# Reading a minibinder's interface, swap by swap

The target is a bacterial AraC family transcriptional regulator.

Target sequence: MAKTDEVVSAKMIPVVQGIVDWIEAHIFDTLSVSAIAKKSGYSHWYFQRQFAMVTGCTLASYVSRRKMTIATIYLTQTQASIQSISQCLGYEGQAAFCRTFHRHFGMSPTRYRRDTPGKESNLQYPLRVGIEIEQERRSAAAAADRDQRMVFGVMTRRAPT

Starting minibinder: SLLEEVDRLEEELEAAYANPGGDPEAKEELVRRSRRALKKLMRAILKAGVDSERGRYLKKRFDELDEKAVLVALAVKAAERERERERER

Folding the sequences together gives this model.
């Protein structure tokens, strides 16, 4: 039987989006997945599972990829020290930051800065789950509007801005 | 404002660097205060837009404050190593 838990997942979309917004507001802090899950008001394991089901990635991976994306911005667009970048992103020490960076990029932050001038890597944009749904609705509405315009014989142009 | 805070921190860092005999704990607290301001600057850069005119200005201020904080932090560590060598004699 194709039993769906889609109702439960749909109810979790605004909860997950709220946690994503909170993560972005605190991305420069030390963040543990258990502390983040606590903000949801759900148990640690339940929330992490729901986050993965709704977003397609683990909570830990989302946080790590967001911090690494921001790190590449500062590595390529500032002269900030690796120590300062690591501390500003909430790592306990430069060594932990460098291990995580190497895991994501296969090279040290220093080498990344040298070999990738002016080009940050966007491993992860801030998630906007509701925007994806709204874009699907807009695409469907645009298709319906095009059909409606053909019925009335009126073409509308939208000026780009 | 954040930029007034950054101005004050830069002045304090310059003074701390010029005084090698100063209290190392006071210098460490100054470095911690500077790192908190650097976090605020990182947020401000992202909010302003990395490629915007204001974003570029904030990046410059970030780099200047960071350099001074690093120099003071290194000076504190160097003084600590010297005290350790003196105790080992």
């Amino acid at each position: 039987m194709a039993k769906t838990d889609e109702v439960v997942s749909a109810k979790m979309i605004p909860v997950v989006q709220g946690i994503v917004d909170w993560i972005e507001a605190h991305i420069f802090d030390t963040l543990s997945v258990s502390a983040i899950a606590k903000k949801s008001g759900y148990s640690h394991w339940y929330f992490q599972r729901q986050f993965a089901m709704v977003t397609g990635c683990t909570l830990a991976s989302y946080v790590s990829r967001r911090k690494m994306t921001i790190a590449t911005i500062y590595l390529t667009q500032t002269q900030a020290s690796i120590q300062s970048i690591s501390q500003c992103l909430g790592y306990e020490g430069q060594a932990a930051f460098c291990r995580t960076f190497h895991r994501h990029f296969g090279m040290s932050p220093t080498r990344y800065r040298r070999d990738t001038p002016g080009k940050e890597s966007n491993l992860q944009y801030p998630l906007r789950v509701g925007i994806e749904i709204e874009q699907e609705r807009r695409s469907a509405a645009a298709a319906a509007d095009r059909d409606q315009r053909m019925v009335f014989g009126v073409m509308t142009r939208r000026a780009p801005t | 404002s954040l930029l007034e805070e950054v101005d004050r921190l830069e002045e304090e860092l310059e003074a701390a660097y010029a005084n090698p005999g100063g209290d190392p704990e006071a210098k460490e607290e100054l470095v911690r205060r500077s790192r908190r301001a650097l976090k605020k600057l990182m947020r401000a850069i992202l909010k302003a837009g990395v490629d915007s005119e204001r974003g570029r200005y904030l990046k410059k201020r970030f780099d200047e404050l960071d350099e001074k904080a690093v120099l003071v932090a290194l000076a504190v560590k160097a003084a600590e190593r010297e005290r350790e060598r003196e105790r080992e004699r």

All structures and binding changes here are a computational model's predictions, not experimental observations.

## 1. R43E+D63R

Binder R43 rests against target F28, while binder D63 contacts target T78 and Q79 and hydrogen-bonds to the Q79 backbone. What happens when both charges are reversed?

Prediction: Computed binding goes down, so the starting design stays. The mutant has no reliable pose. Arginine probably cannot replace aspartate as a hydrogen-bond acceptor, though either swap could be responsible.

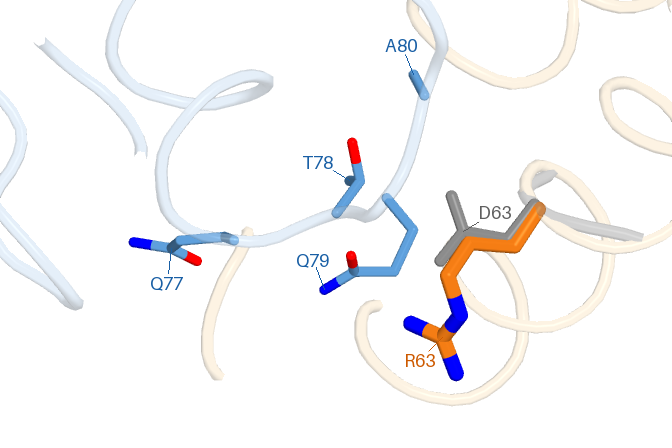
D63R on the earlier design's pose near target Q77, T78, Q79 and A80, with the old side chain gray, the new one orange and target residues blue. Throughout, dashed lines are the polar contacts of just the one model drawn; the text follows the consensus of the predictions, so the two can differ.

## 2. K59H+V70L

Binder K59 hydrogen-bonds to target Q77 and lies along Q77 and T78; binder V70 only grazes target S81 and S84. How do histidine and leucine fare here?

Prediction: The pair is predicted to be deleterious. Its placement is uncertain, but histidine may lack lysine's reach, or leucine may crowd the serines.

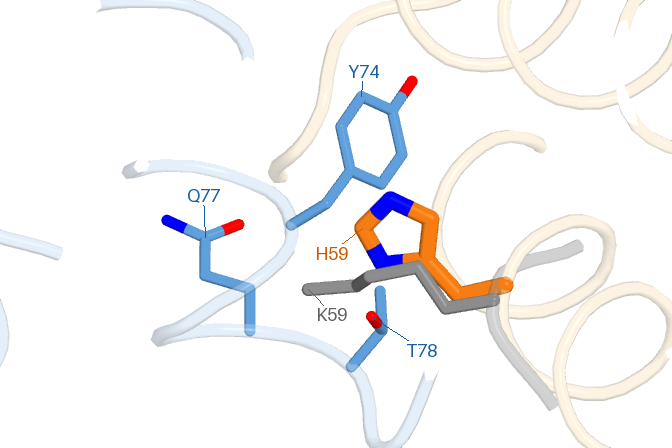
K59H beside target Y74, Q77 and T78.

## 3. R35L+K47E

Binder R35 touches and hydrogen-bonds to target Q87, whereas binder K47 has no lasting target contact. What follows from replacing both positive residues?

Prediction: Predicted affinity increases, and this mutant becomes the best design so far. L35 loses the hydrogen bond but contacts target Q87 and C88; E47 stays clear of the target. Binder R43 gains contact with target A25, including a backbone hydrogen bond, and binder L46 reaches target I73. Nonpolar contact near C88 may help, though neither swap is tested alone.

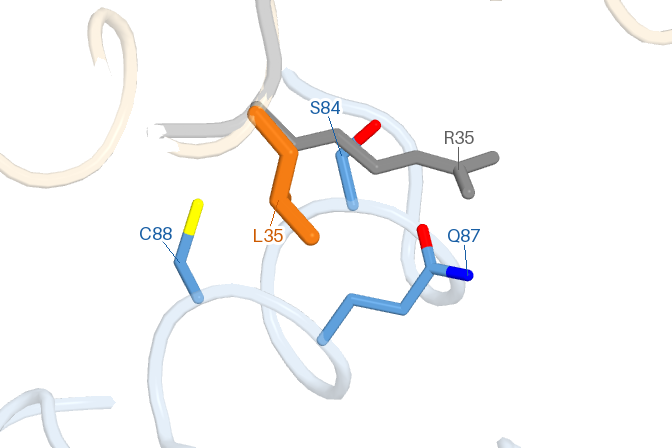
R35L near target S84, Q87 and C88, with the old binder laid onto the new pose.

## 4. V70I

Binder V70, on the third helix, brushes target S81 and S84. What does one more carbon do?

Prediction: The mutant is inferior by the score to the best design so far, and cannot be placed with confidence. Together with the leucine tried earlier, this suggests little room for a larger side chain.

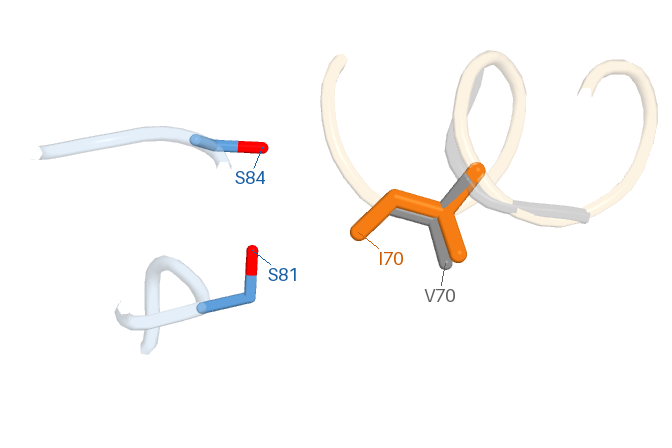
V70I beside target S81 and S84.

## 5. R8E+L71K

Neither R8, on the binder's first helix, nor L71, on its third, keeps contact with the target. Do swaps here matter?

Prediction: Computed binding goes up, and both swaps are carried forward. Neither new residue engages the target, although binder I45 now meets target Y74 and binder D66 meets target A80. The effect seems indirect, and the contacts do not reveal its cause.

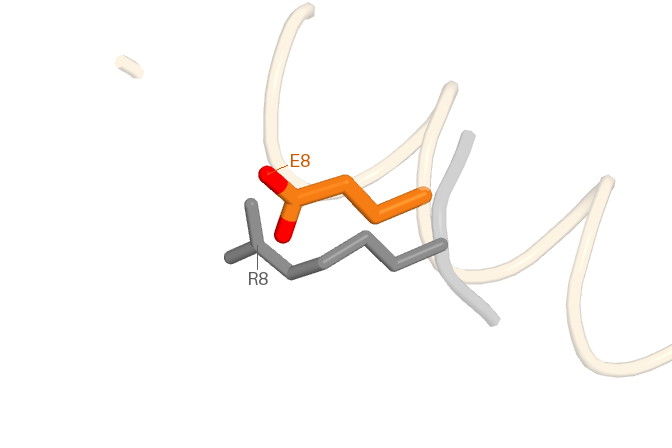
R8E, with no target residue close enough to be drawn.

## 6. F62L

Binder F62 now sits against target Y74 and A80. How does a smaller, nonaromatic side chain compare?

Prediction: Predicted affinity increases greatly, making this the best design so far. L62 keeps target A80 and trades Y74 for T78. This lone swap earns the credit: leucine probably fills the site more comfortably than a rigid ring while remaining hydrophobic.

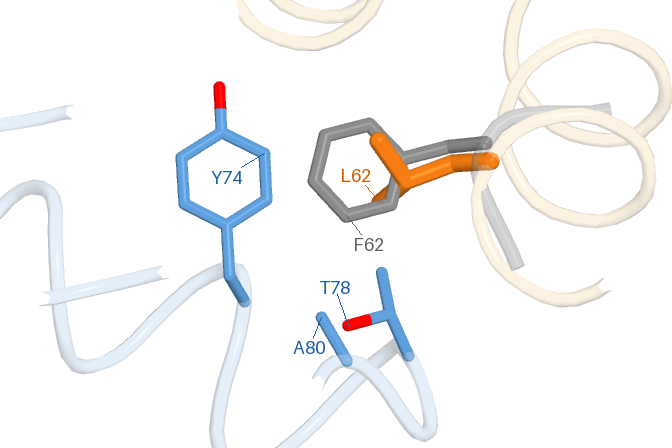
F62L among target Y74, T78 and A80.

## 7. M42T+L62K

Binder M42 nestles among target F28, Y74, I85 and C88, and its backbone hydrogen-bonds to Y74. Binder L62 contacts target T78 and A80. What do polar side chains do here?

Prediction: Computed binding goes down sharply. No dependable pose emerges. Threonine may leave a hydrophobic hollow unfilled and lysine may bury a charge, but their effects cannot be separated.

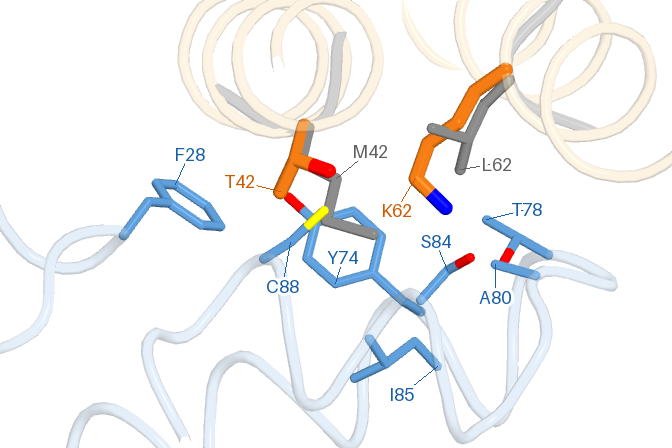
M42T+L62K on the earlier design's pose, near target F28, Y74, T78, A80, I85 and C88.

## 8. L46I+D63W

Binder L46 leans on target F28, I70 and Y74, and binder D63 holds its hydrogen bond to the target Q79 backbone. How does the interface respond to a shifted branch and a large ring?

Prediction: The mutant is far inferior by the score, with its position unresolved. Tryptophan lacks aspartate's hydrogen-bonding carboxylate, and isoleucine may fit the hydrophobic patch less well; either could contribute.

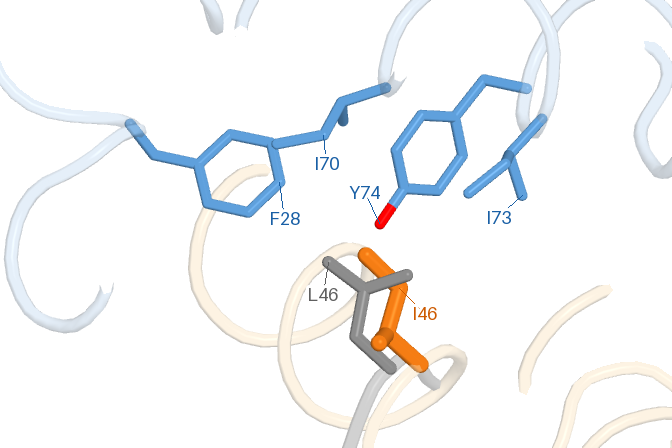
L46I among target F28, I70, I73 and Y74.

## 9. L35F+R43E

Binder L35 currently touches target S84 and Q87, and binder R43 touches target F28. What comes of adding a ring and reversing a charge?

Prediction: Predicted affinity decreases steeply. F35 keeps Q87 but loses S84, while E43 still contacts F28. The ring may fit poorly, or glutamate, present in both unfavorable mutants at position 43, may be repelled by nearby target E24.

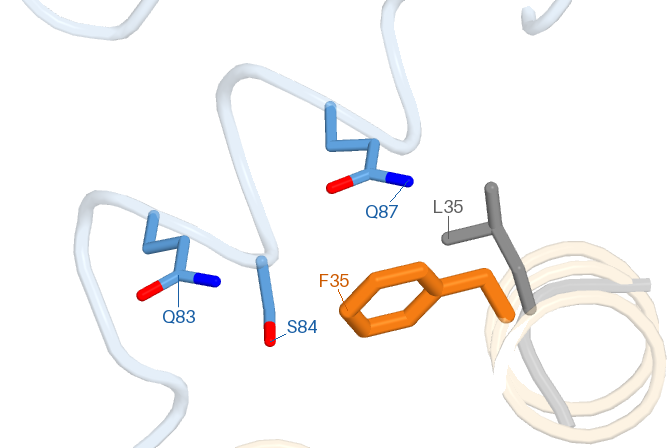
L35F near target Q83, S84 and Q87, with the old binder laid onto the new pose.

## 10. K59D+L62F

Binder K59 spans target Q77 and T78, hydrogen-bonding to Q77, and binder L62 meets target T78 and A80. What if aspartate accompanies a return to phenylalanine?

Prediction: These swaps are predicted to be strongly deleterious. The binding arrangement is unclear. Undoing F62L probably costs much by itself, and short, acidic aspartate is unlikely to reproduce lysine's hydrogen bond.

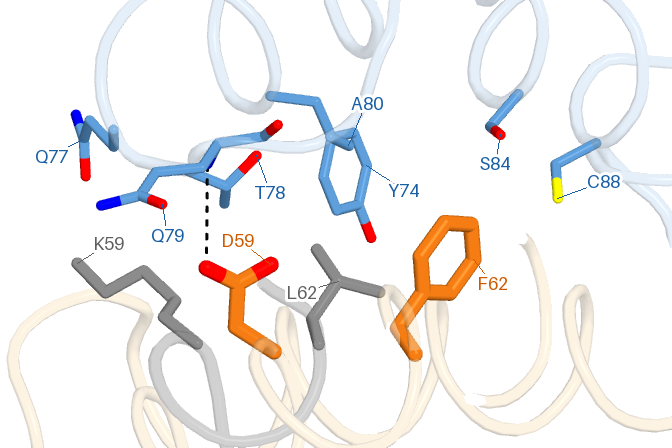
K59D+L62F near target Y74, Q77, T78, Q79 and A80.

## 11. K59Y+D63V

Binder K59 and D63 hydrogen-bond to target Q77 and the Q79 backbone, respectively, and both touch target T78. How do less polar residues compare?

Prediction: Computed binding goes down a long way, and the model settles on no trustworthy pose. Losing both hydrogen bonds is a plausible cause, since valine's side chain makes none and tyrosine's has a different geometry.

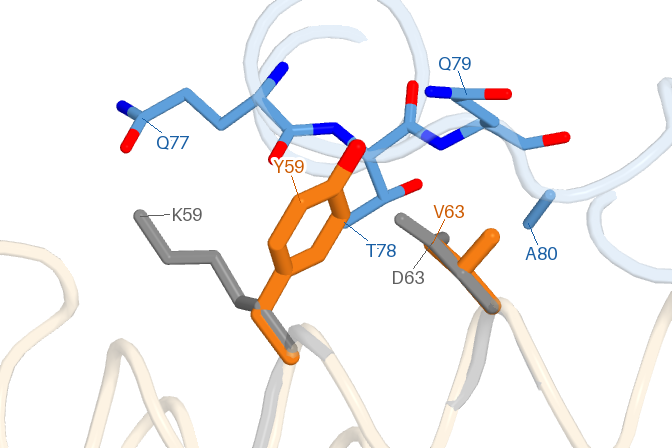
K59Y+D63V on the earlier design's pose, near target Q77, T78, Q79 and A80.

## 12. L38R+L62F

Binder L38 skims target S84 and C88, while binder L62 sits against target T78 and A80. What is the effect of enlarging both?

Prediction: A large decrease in predicted affinity follows. R38 remains peripheral, and F62 adds target C88 to the existing contacts. Binder R43 gains a hydrogen bond to the target E24 backbone, but binder D66 loses its bond to the target S81 backbone. Binder L46 trades target F28 for I73, which binder V50 releases. The ring may be shifting the interface, though R38 could share the blame.

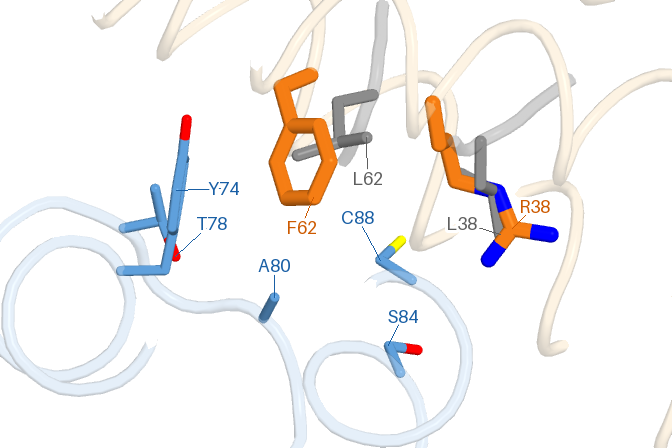
L38R+L62F near target Y74, T78, A80, S84 and C88.

## 13. M42I

Binder M42 reaches from the second helix to target F28, Y74, I85 and C88. Can another hydrophobic residue of similar size stand in?

Prediction: This single swap is predicted to be highly deleterious and leaves the pose in doubt. Like threonine, isoleucine branches near the backbone, so the site probably needs methionine's long, flexible shape as well as its nonpolar character.

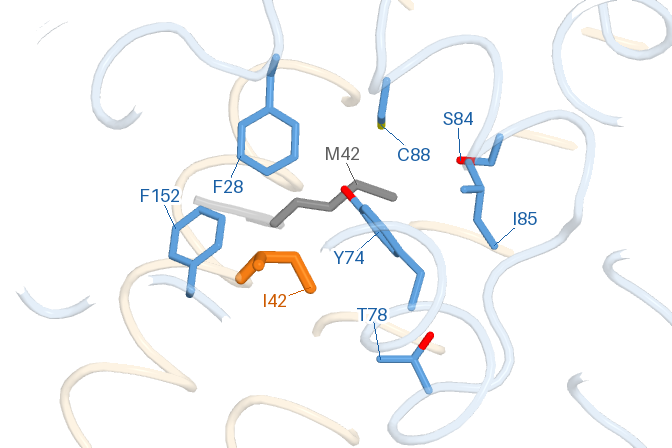
M42I among target F28, Y74, I85 and C88.

## 14. R43Q+I45V

Binder R43 contacts target F28, and binder I45 contacts target Y74. What happens when one loses its charge and the other a carbon?

Prediction: The pair is predicted to be roughly neutral and is not kept. Q43 and V45 retain those contacts, while binder L62 moves from target T78 to Y74 and binder L46 loses Y74. Position 43 apparently does not need a positive charge.

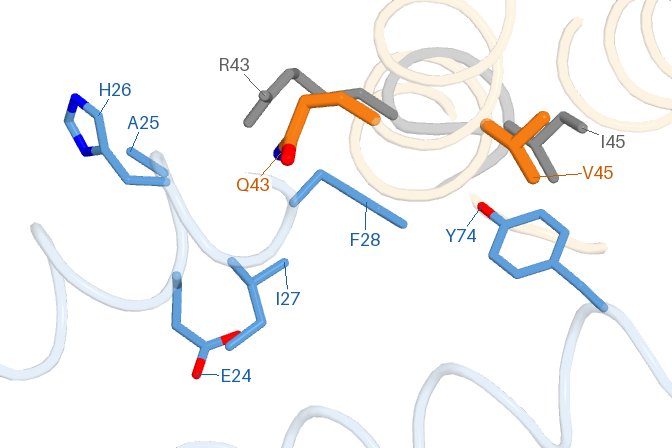
R43Q+I45V near target E24, A25, F28 and Y74.

## 15. I45V+D66L

Binder I45 rests on target Y74. Binder D66 hydrogen-bonds to target S81 and S84, including the S81 backbone. How do valine and leucine perform together?

Prediction: Predicted affinity decreases greatly, and no convincing pose is found. Because I45V was tolerated alongside R43Q, suspicion falls on D66L, whose side chain cannot hydrogen-bond to the serines.

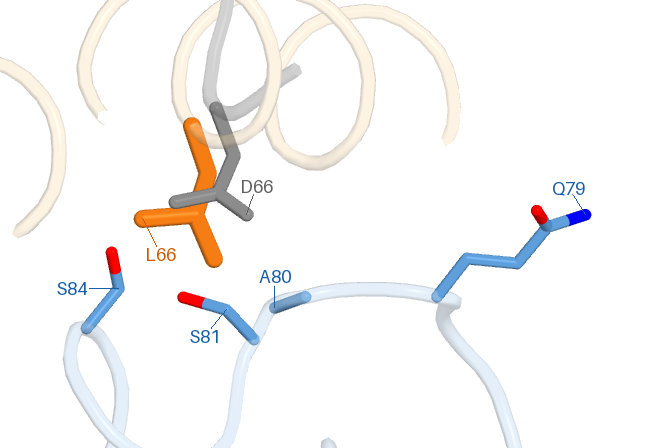
D66L on the earlier design's pose, near target Q79, A80, S81 and S84.

## 16. L38M+K59Y

Binder L38 makes only glancing contact with target S84 and C88; binder K59 touches target Q77 and T78 and hydrogen-bonds to Q77. What do methionine and tyrosine bring?

Prediction: Computed binding goes down. M38 settles against S84 and C88, and Y59 keeps both neighbors but lacks the hydrogen bond. Binder D63 gains a bond to the target A80 backbone, while binder L46 loses target Y74. The losses may outweigh the gains, though neither swap is isolated.

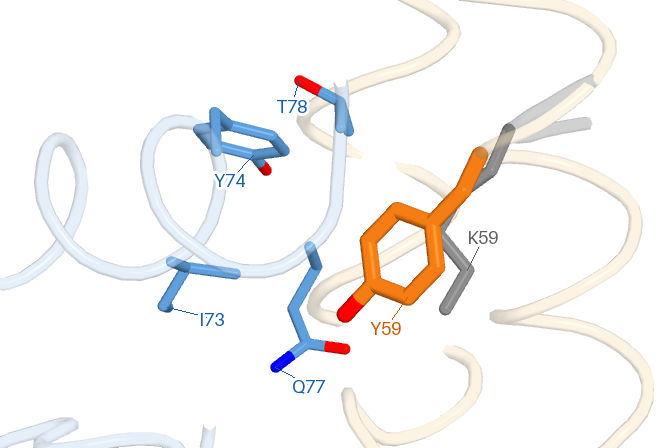
K59Y beside target I73, Y74, Q77 and T78.

## What this target wants

The best design overall is mutant 6, carrying R8E+R35L+K47E+F62L+L71K. It has a confidently modelled interface and far higher predicted affinity than the start.

Final minibinder: SLLEEVDELEEELEAAYANPGGDPEAKEELVRRSLRALKKLMRAILEAGVDSERGRYLKKRLDELDEKAVKVALAVKAAERERERERER

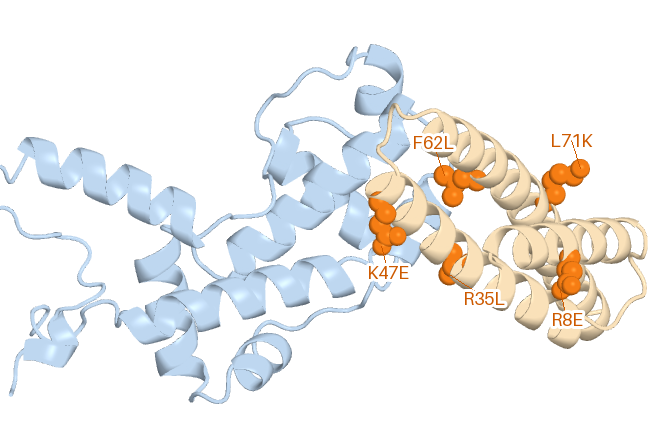
The final complex, with the target pale blue, the binder pale orange and side chains that differ from the start as orange spheres.

On the binder's second helix, the predictions favor a hydrophobic face: flexible M42 among target F28, Y74, I85 and C88, supported by I45 and L46, with L35 beside target S84 and Q87. On the third helix, they favor L62 against target T78 and A80, the clearest single gain. Around it, they favor hydrogen-bonding residues: K59 for target Q77, D63 for the target Q79 backbone, and D66 for target S81 and S84. Support for these three comes only from paired swaps.

The predictions argue against short, branched side chains at binder position 42, phenylalanine at 62 and enlarging V70. More tentatively, they disfavor glutamate at 43, phenylalanine at 35, lysine at 62, and giving up the third helix's hydrogen bonds for extra nonpolar bulk.